Student: The target is an oxidoreductase family protein from Hyphomicrobiales, possibly just one domain, and the binder is a 79-residue minibinder. How does the starting design sit?

Target: MTLKIGWIGCGVHATQMLLPQLVRHDVEIAALCDIDGDRLASAGRQFGVSSLTSDAEELIRRSDIDAVGMAVGPGQHLVFGKMALERGLPVFMEKPPSGSAAGARELLAASEKSGKPLLVGFMKRYSAGNKIAANILRSGRFGAV

Starting binder: SDRDRIEVKFMMVMTVQYARSQGVDESLVNDMFDRARAAAEALSSDEERNAYYDRAIEAVRRYLDGEITSDDVDAAIGS

Co-folded model of the target and the binder:
Amino acid sequence: MTLKIGWIGCGVHATQMLLPQLVRHDVEIAALCDIDGDRLASAGRQFGVSSLTSDAEELIRRSDIDAVGMAVGPGQHLVFGKMALERGLPVFMEKPPSGSAAGARELLAASEKSGKPLLVGFMKRYSAGNKIAANILRSGRFGAV
Amino acid sequence: SDRDRIEVKFMMVMTVQYARSQGVDESLVNDMFDRARAAAEALSSDEERNAYYDRAIEAVRRYLDGEITSDDVDAAIGS
């Protein structure tokens, strides 16, 4: 019963910090997405993932994943986060969840409407940017305010 | 329940990232979570395992914040 994720954003933080820890906790990476072909190919080799795409929507539409994780920019977090939540997938994303308070409220609304959790970055300390993430995390538990 | 399990995995990753930011050797936190996972295998339901993981993650967080000792974490994990 291995949990499977689709992952969007194959930059250094994801490949050196986040994905290795997910693999350590028995999460299988079913697919990787990045617009940079070299980063994508390098991450595919590092994690032994053959399902590579530059199309995040294609990844989100997969039927064989339990969740979507992402470490991209805040504008892309809003777009892809809403898309995945609306597809009924749990979402993890790095901070910040959006470039604006309005965008963060859109993500919260999508999470509430779908009944699926949204987890945002490092949620335990009170940074100015994590208020909405803390409200969302009440469905996810640890670190809830 | 599948939501709860993936959230546990993400929170464990976030806790290791927090340990790094505090200058704590991540192998210590990895060991605590490995012991917690081994103990959780004895629990028969998803509800019990998820509740156990919530407690283990919270104990490790409190340790990293200086609120409790590593012995208190060991007691919470049951090891």

Tutor: Mostly on its first helix. Binder I6, F10 and M14 lie along a hydrophobic surface that includes target L3, A67, F92 and L119, while binder V13 meets target Q21 and L22. The second helix adds polar contacts around target R24 and H25. Every structure and effect on binding here is computed, not measured. Each mutant is compared with the template, the best design so far.

Student: What happens with M11Q+Q17E+D46P?

Tutor: It comes out ahead in the prediction and becomes the template. Binder Q17 rests against target L18, whereas E17 hydrogen-bonds to target H13 and the F122 backbone, despite the like charge of target E94 nearby. Binder position 11 still touches target L119, and position 46 has no lasting contact. The new hydrogen bonds plausibly help, but no mutation is isolated.

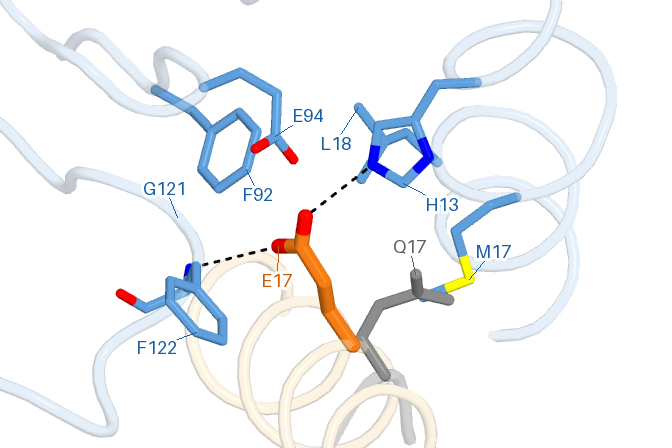
Q17E near target H13, E94 and F122, with the old side chain gray, the new one orange and target residues blue. Here and below, any dashes link polar atoms that lie close in one sampled model; the text counts only contacts that most of the models share.

Student: And R3D+V8I?

Tutor: This scores above the template and replaces it. Binder R3 only grazes target K116 and P117; D3 settles against both and forms a salt bridge with the lysine. Binder position 8 has no stable contact either way, so the charge reversal is the likelier cause.

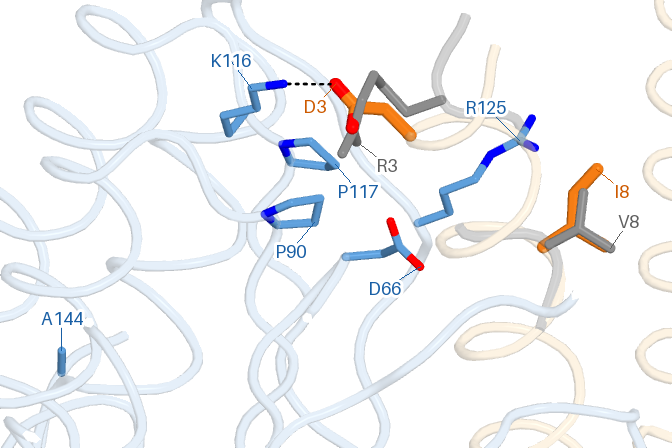
R3D+V8I with target P90, K116 and P117.

Student: What about Q11E+R61Q?

Tutor: It scores level with the template, which stays. Binder Q11 leans on target R125, while E11 makes salt bridges to target R125 and K131. Binder Q61 hydrogen-bonds to the backbone of target R125, which R61 merely brushes. Lost hydrophobic contacts with target L18 and F92 may offset these gains.

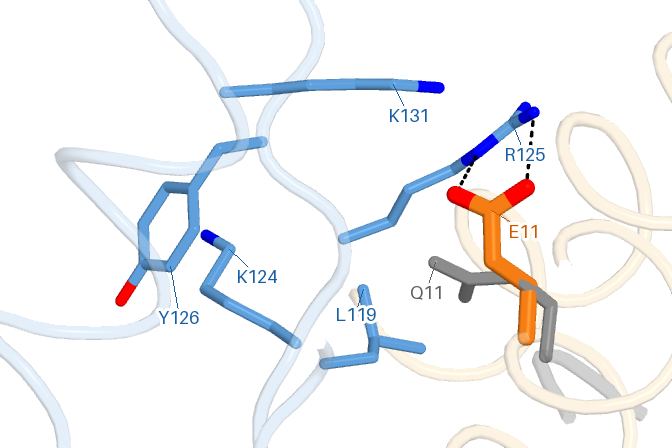
Q11E beside target L119, R125 and K131.

Student: How does Q11M+E17A+Y18L fare?

Tutor: It falls far behind in the prediction, with no reliable placement on the target. In the template, binder Q11 touches target R125, binder E17 bonds to target H13, and binder Y18 lies against target F122. Losing the hydrogen bond and the aromatic ring together may be too much.

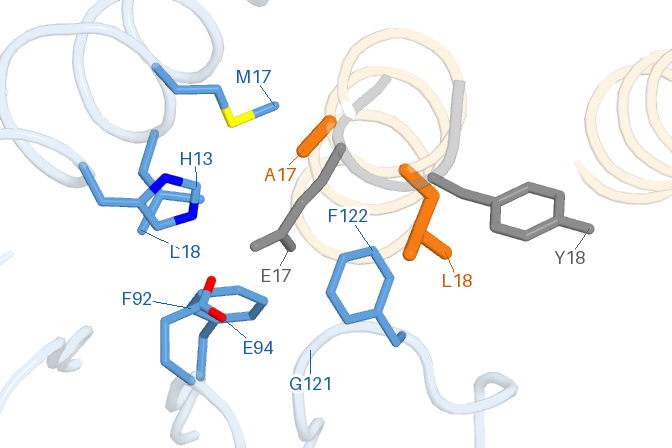
E17A+Y18L laid onto the earlier design's pose, near target H13, M17 and F122.

Student: And D2Y+V13Y?

Tutor: It scores far below the template, and its position is too uncertain to read contacts from. Binder D2 sits by target L3 and D66, while binder V13 nestles among target L18, Q21 and L22. Tyrosine may be too large for the valine's space, though either mutation could be responsible.

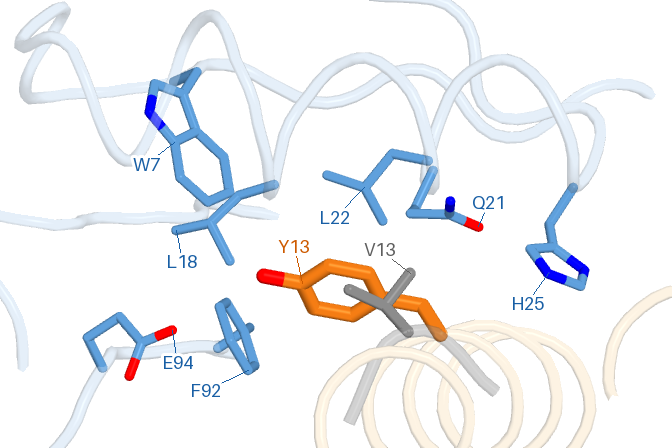
V13Y among target L18, Q21 and L22.

Student: What does E17L+R20I do?

Tutor: The prediction puts it far behind, and the binder shifts. Binder L17 cannot make the glutamate's hydrogen bond to target H13 and instead meets target W7, L18, Q21 and F92. Binder I20 keeps the arginine's contact with target M17 and adds target L18 and Q21. The added hydrophobic contact apparently cannot replace a polar anchor.

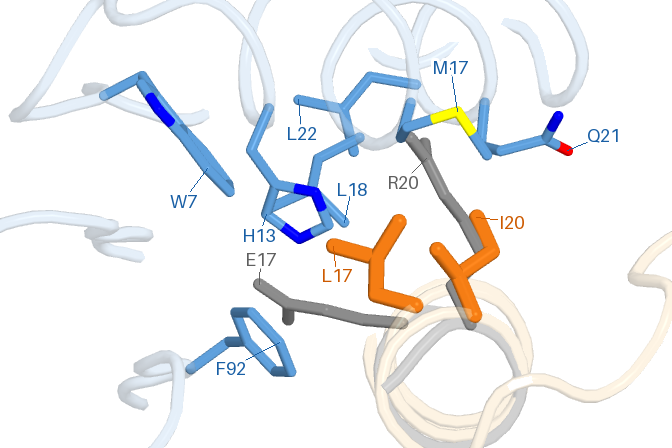
E17L+R20I near target H13, M17 and L18, with the old binder laid onto the new pose.

Student: How about D3L+Q11M?

Tutor: That comes out behind. Binder L3 touches target P90 and P117 but gives up the aspartate's salt bridge to target K116. Binder M11 only skims target L119 and Y126, where Q11 rests on target R125. Either lost contact could explain the drop.

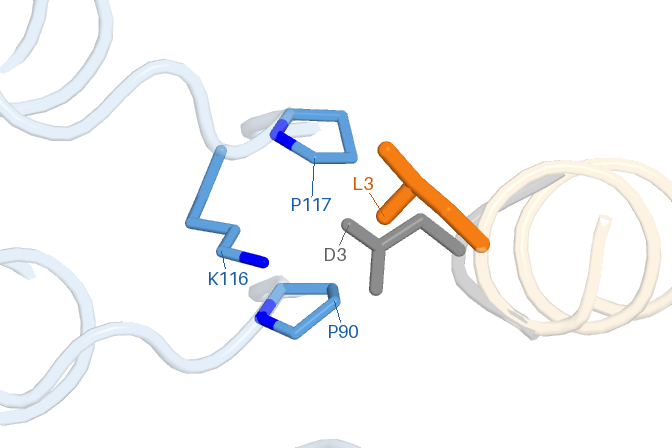
D3L beside target P90, K116 and P117.

Student: And D2T+E7M?

Tutor: It scores above the template and takes its place, in a shifted pose. Binder T2 touches target D66 without the like-charge pairing of D2. Binder M7 trades the glutamate's salt bridge with target R125 for a nonpolar fit against target P117 and L119. Both less repulsion and better packing could contribute.

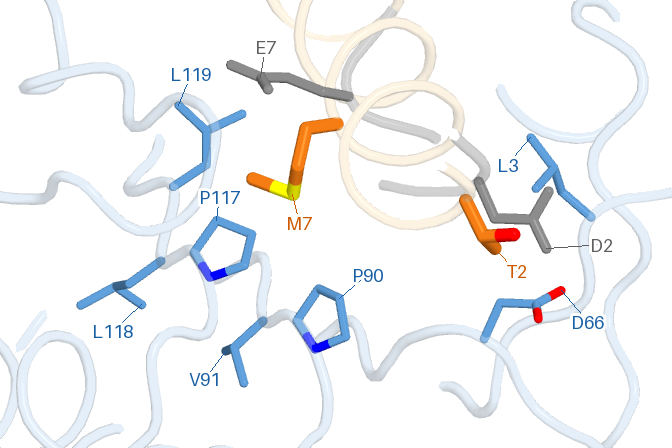
D2T+E7M with target D66, P117 and L119.

Student: What about S21E alone?

Tutor: It comes out even, so it is not kept. Binder S21 has no persistent partner, while E21 forms a salt bridge with target K95. The cost of pulling both charges from water may cancel the attraction.

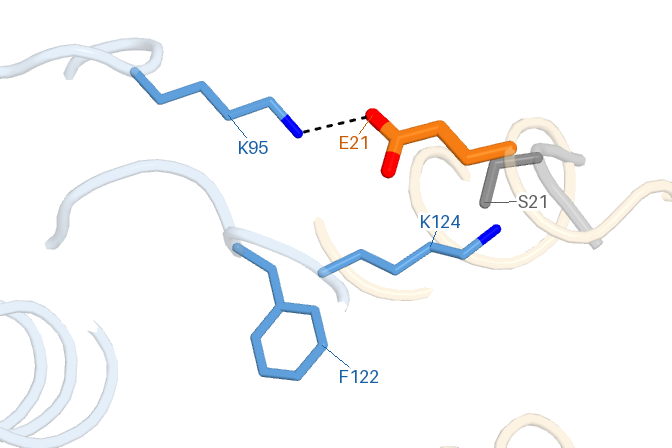
S21E near target K95, F122 and K124.

Student: How does Q22W+D65S do?

Tutor: It scores below the template. Binder Q22 brushes target K124, W22 finds no regular partner, and binder position 65 has none before or after. Binder V16 and E17 lose contact with target M17, suggesting an indirect disturbance whose cause is unclear.

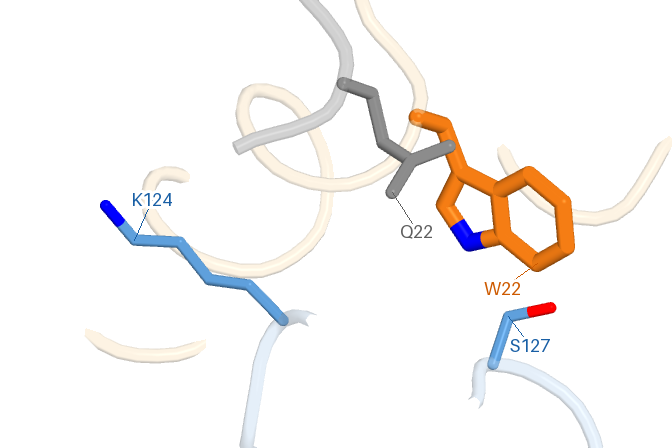
Q22W near target K124 and S127.

Student: And R37D?

Tutor: It comes out ahead in the prediction and is the new template. Binder R37, on the second helix, hydrogen-bonds to target H25 but sits near the positive target R24. D37 makes no lasting contact, so relief of repulsion probably outweighs the lost bond.

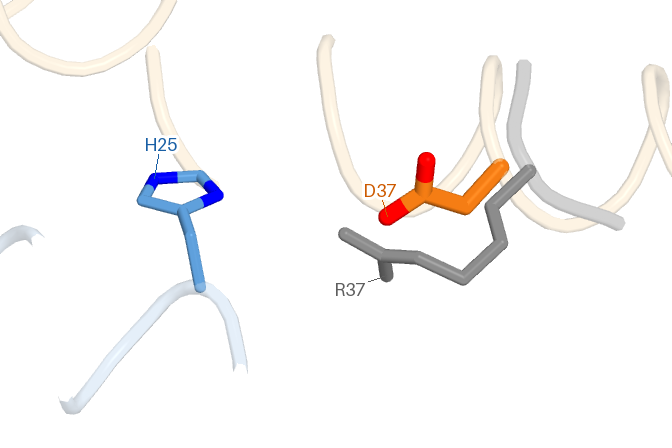
R37D near target H25.

Student: What happens with S45T+N50K?

Tutor: The prediction is about unchanged, and the template stays. Binder position 45 is in a loop and position 50 in the third helix; neither engages the target before or after.

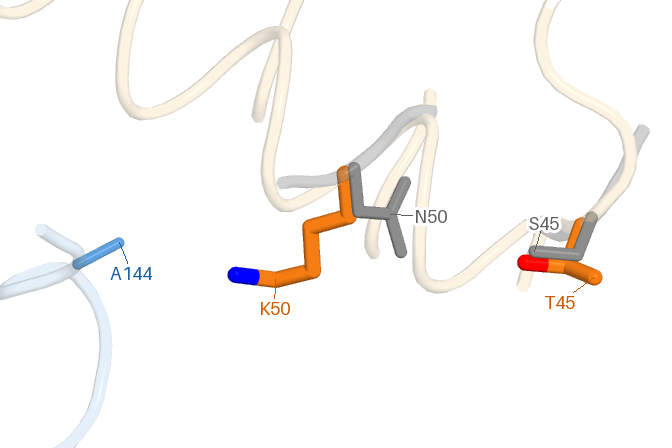
S45T+N50K with target A144.

Student: And A42R+S44P+Y63F?

Tutor: It scores about the same and is set aside. These binder positions, in the second helix, a loop and the third helix, have no stable target contact with either set of side chains.

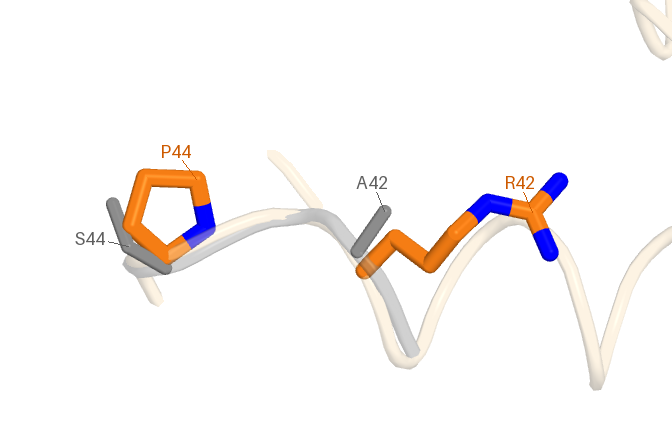
A42R+S44P, with the old binder laid onto the new pose and no target residue close enough to draw.

Student: What about S21L+N30Y?

Tutor: It lands far behind in the prediction. Binder L21 gains a contact with target F122 that serine lacks. Binder Y30 still touches target Q21 and R24, but the asparagine's hydrogen bonds to target Q21 and H25 vanish, as does binder E26's bond to target Q21. Disrupting that polar network is the likelier cause.

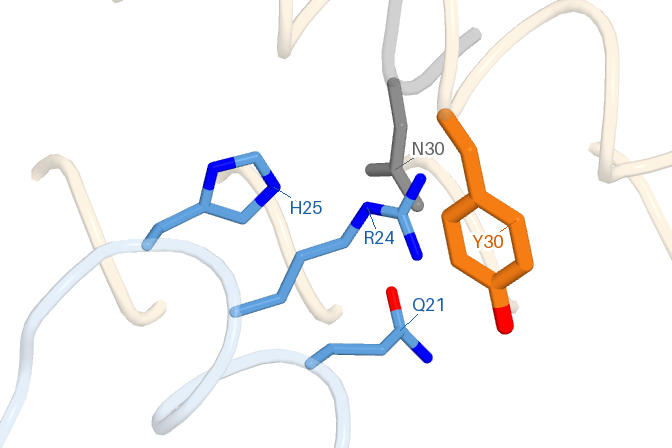
N30Y beside target Q21, R24 and H25.

Student: How does I6H fare?

Tutor: It scores far below the template and has no dependable bound pose. Binder I6 fills a hydrophobic pocket formed by target L3, I5, V27, A67 and P90. This mutation acts alone, and a flat, polar histidine presumably suits that pocket poorly.

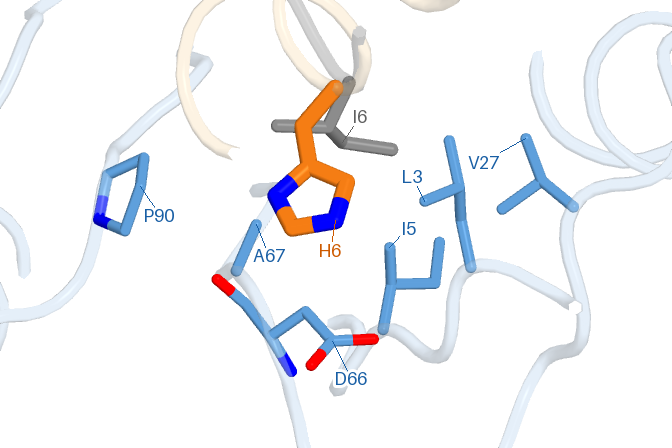
I6H among target L3, I5, V27, A67 and P90.

Student: And V13F+D54N?

Tutor: The prediction places it far behind. Binder F13 keeps the valine's neighbors, target L18, Q21 and L22, and reaches target F92, but binder contacts with target I5, H13 and M17 are lost. Binder N54 also drops the aspartate's contact with target A128. Together with V13Y, this suggests an aromatic ring crowds the site, though neither is tested alone.

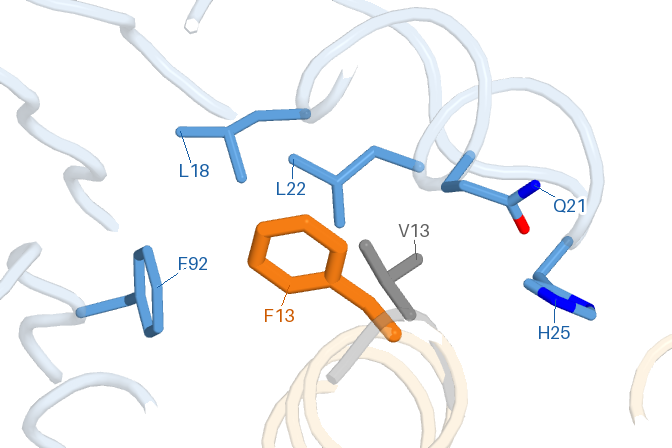
V13F among target L18, Q21, L22 and F92.

Student: What does D4Y+Q11N do?

Tutor: It comes out level, leaving the template in place. Binder Y4 reaches target F142, where D4 has no steady partner. Binder N11 swaps the glutamine's contact with target Y126 for a hydrogen bond to target R141. Position 11 seems to accept several polar side chains.

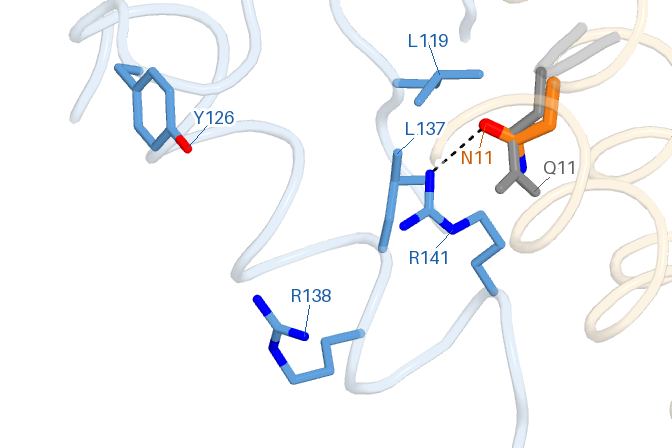
Q11N near target Y126 and R141.

Student: And Y63F by itself?

Tutor: It scores on a par with the template and is not kept. Neither ring at binder position 63 engages the target, so the hydroxyl appears unimportant to the interface.

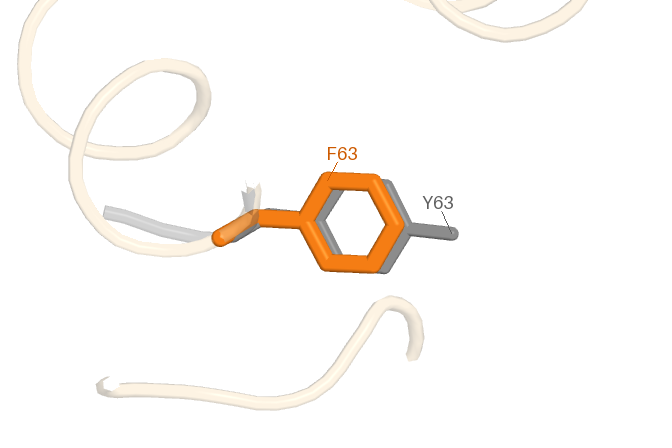
Y63F, with no target residue close enough to draw.

Student: Which design is best overall?

Tutor: The template carrying D2T+R3D+E7M+V8I+M11Q+Q17E+R37D+D46P. It scores far above the start, and its interface is confidently predicted.

Final binder: STDDRIMIKFQMVMTVEYARSQGVDESLVNDMFDRADAAAEALSSPEERNAYYDRAIEAVRRYLDGEITSDDVDAAIGS

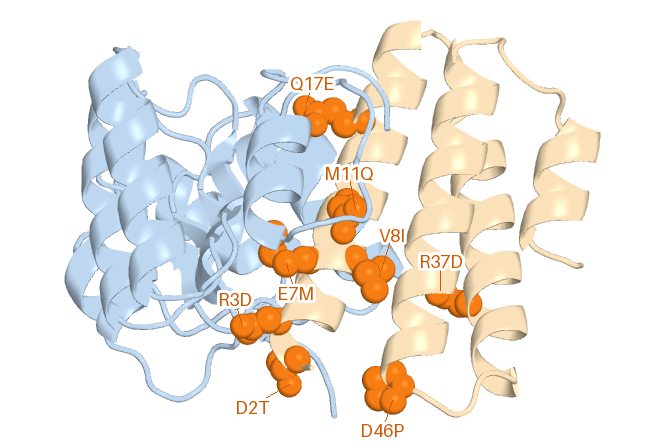
The whole final complex, with the target pale blue, the binder pale orange and side chains that differ from the start as orange spheres.

Student: So what does this target want from a binder?

Tutor: The predictions favor a helix with a well-fitted hydrophobic face. That means binder I6 in the pocket around target L3 and A67, binder M7 against target P117 and L119, and a compact binder V13 by target L18 and L22. Binder F10 and M14 cover target F92, though neither is varied here.

Around that face, they favor specific polar partners: binder D3 for target K116, binder E17 for target H13, and binder N30 for target Q21 and H25. Most of these preferences are inferred from combined mutations.

They disfavor histidine at binder position 6, aromatic rings at 13 or 30, and nonpolar replacements at 17. Avoid like charges too, particularly arginine at binder position 37 near target R24, and perhaps aspartate at binder position 2 near target D66. Extra salt bridges from binder positions 11 or 21 bring no clear predicted gain.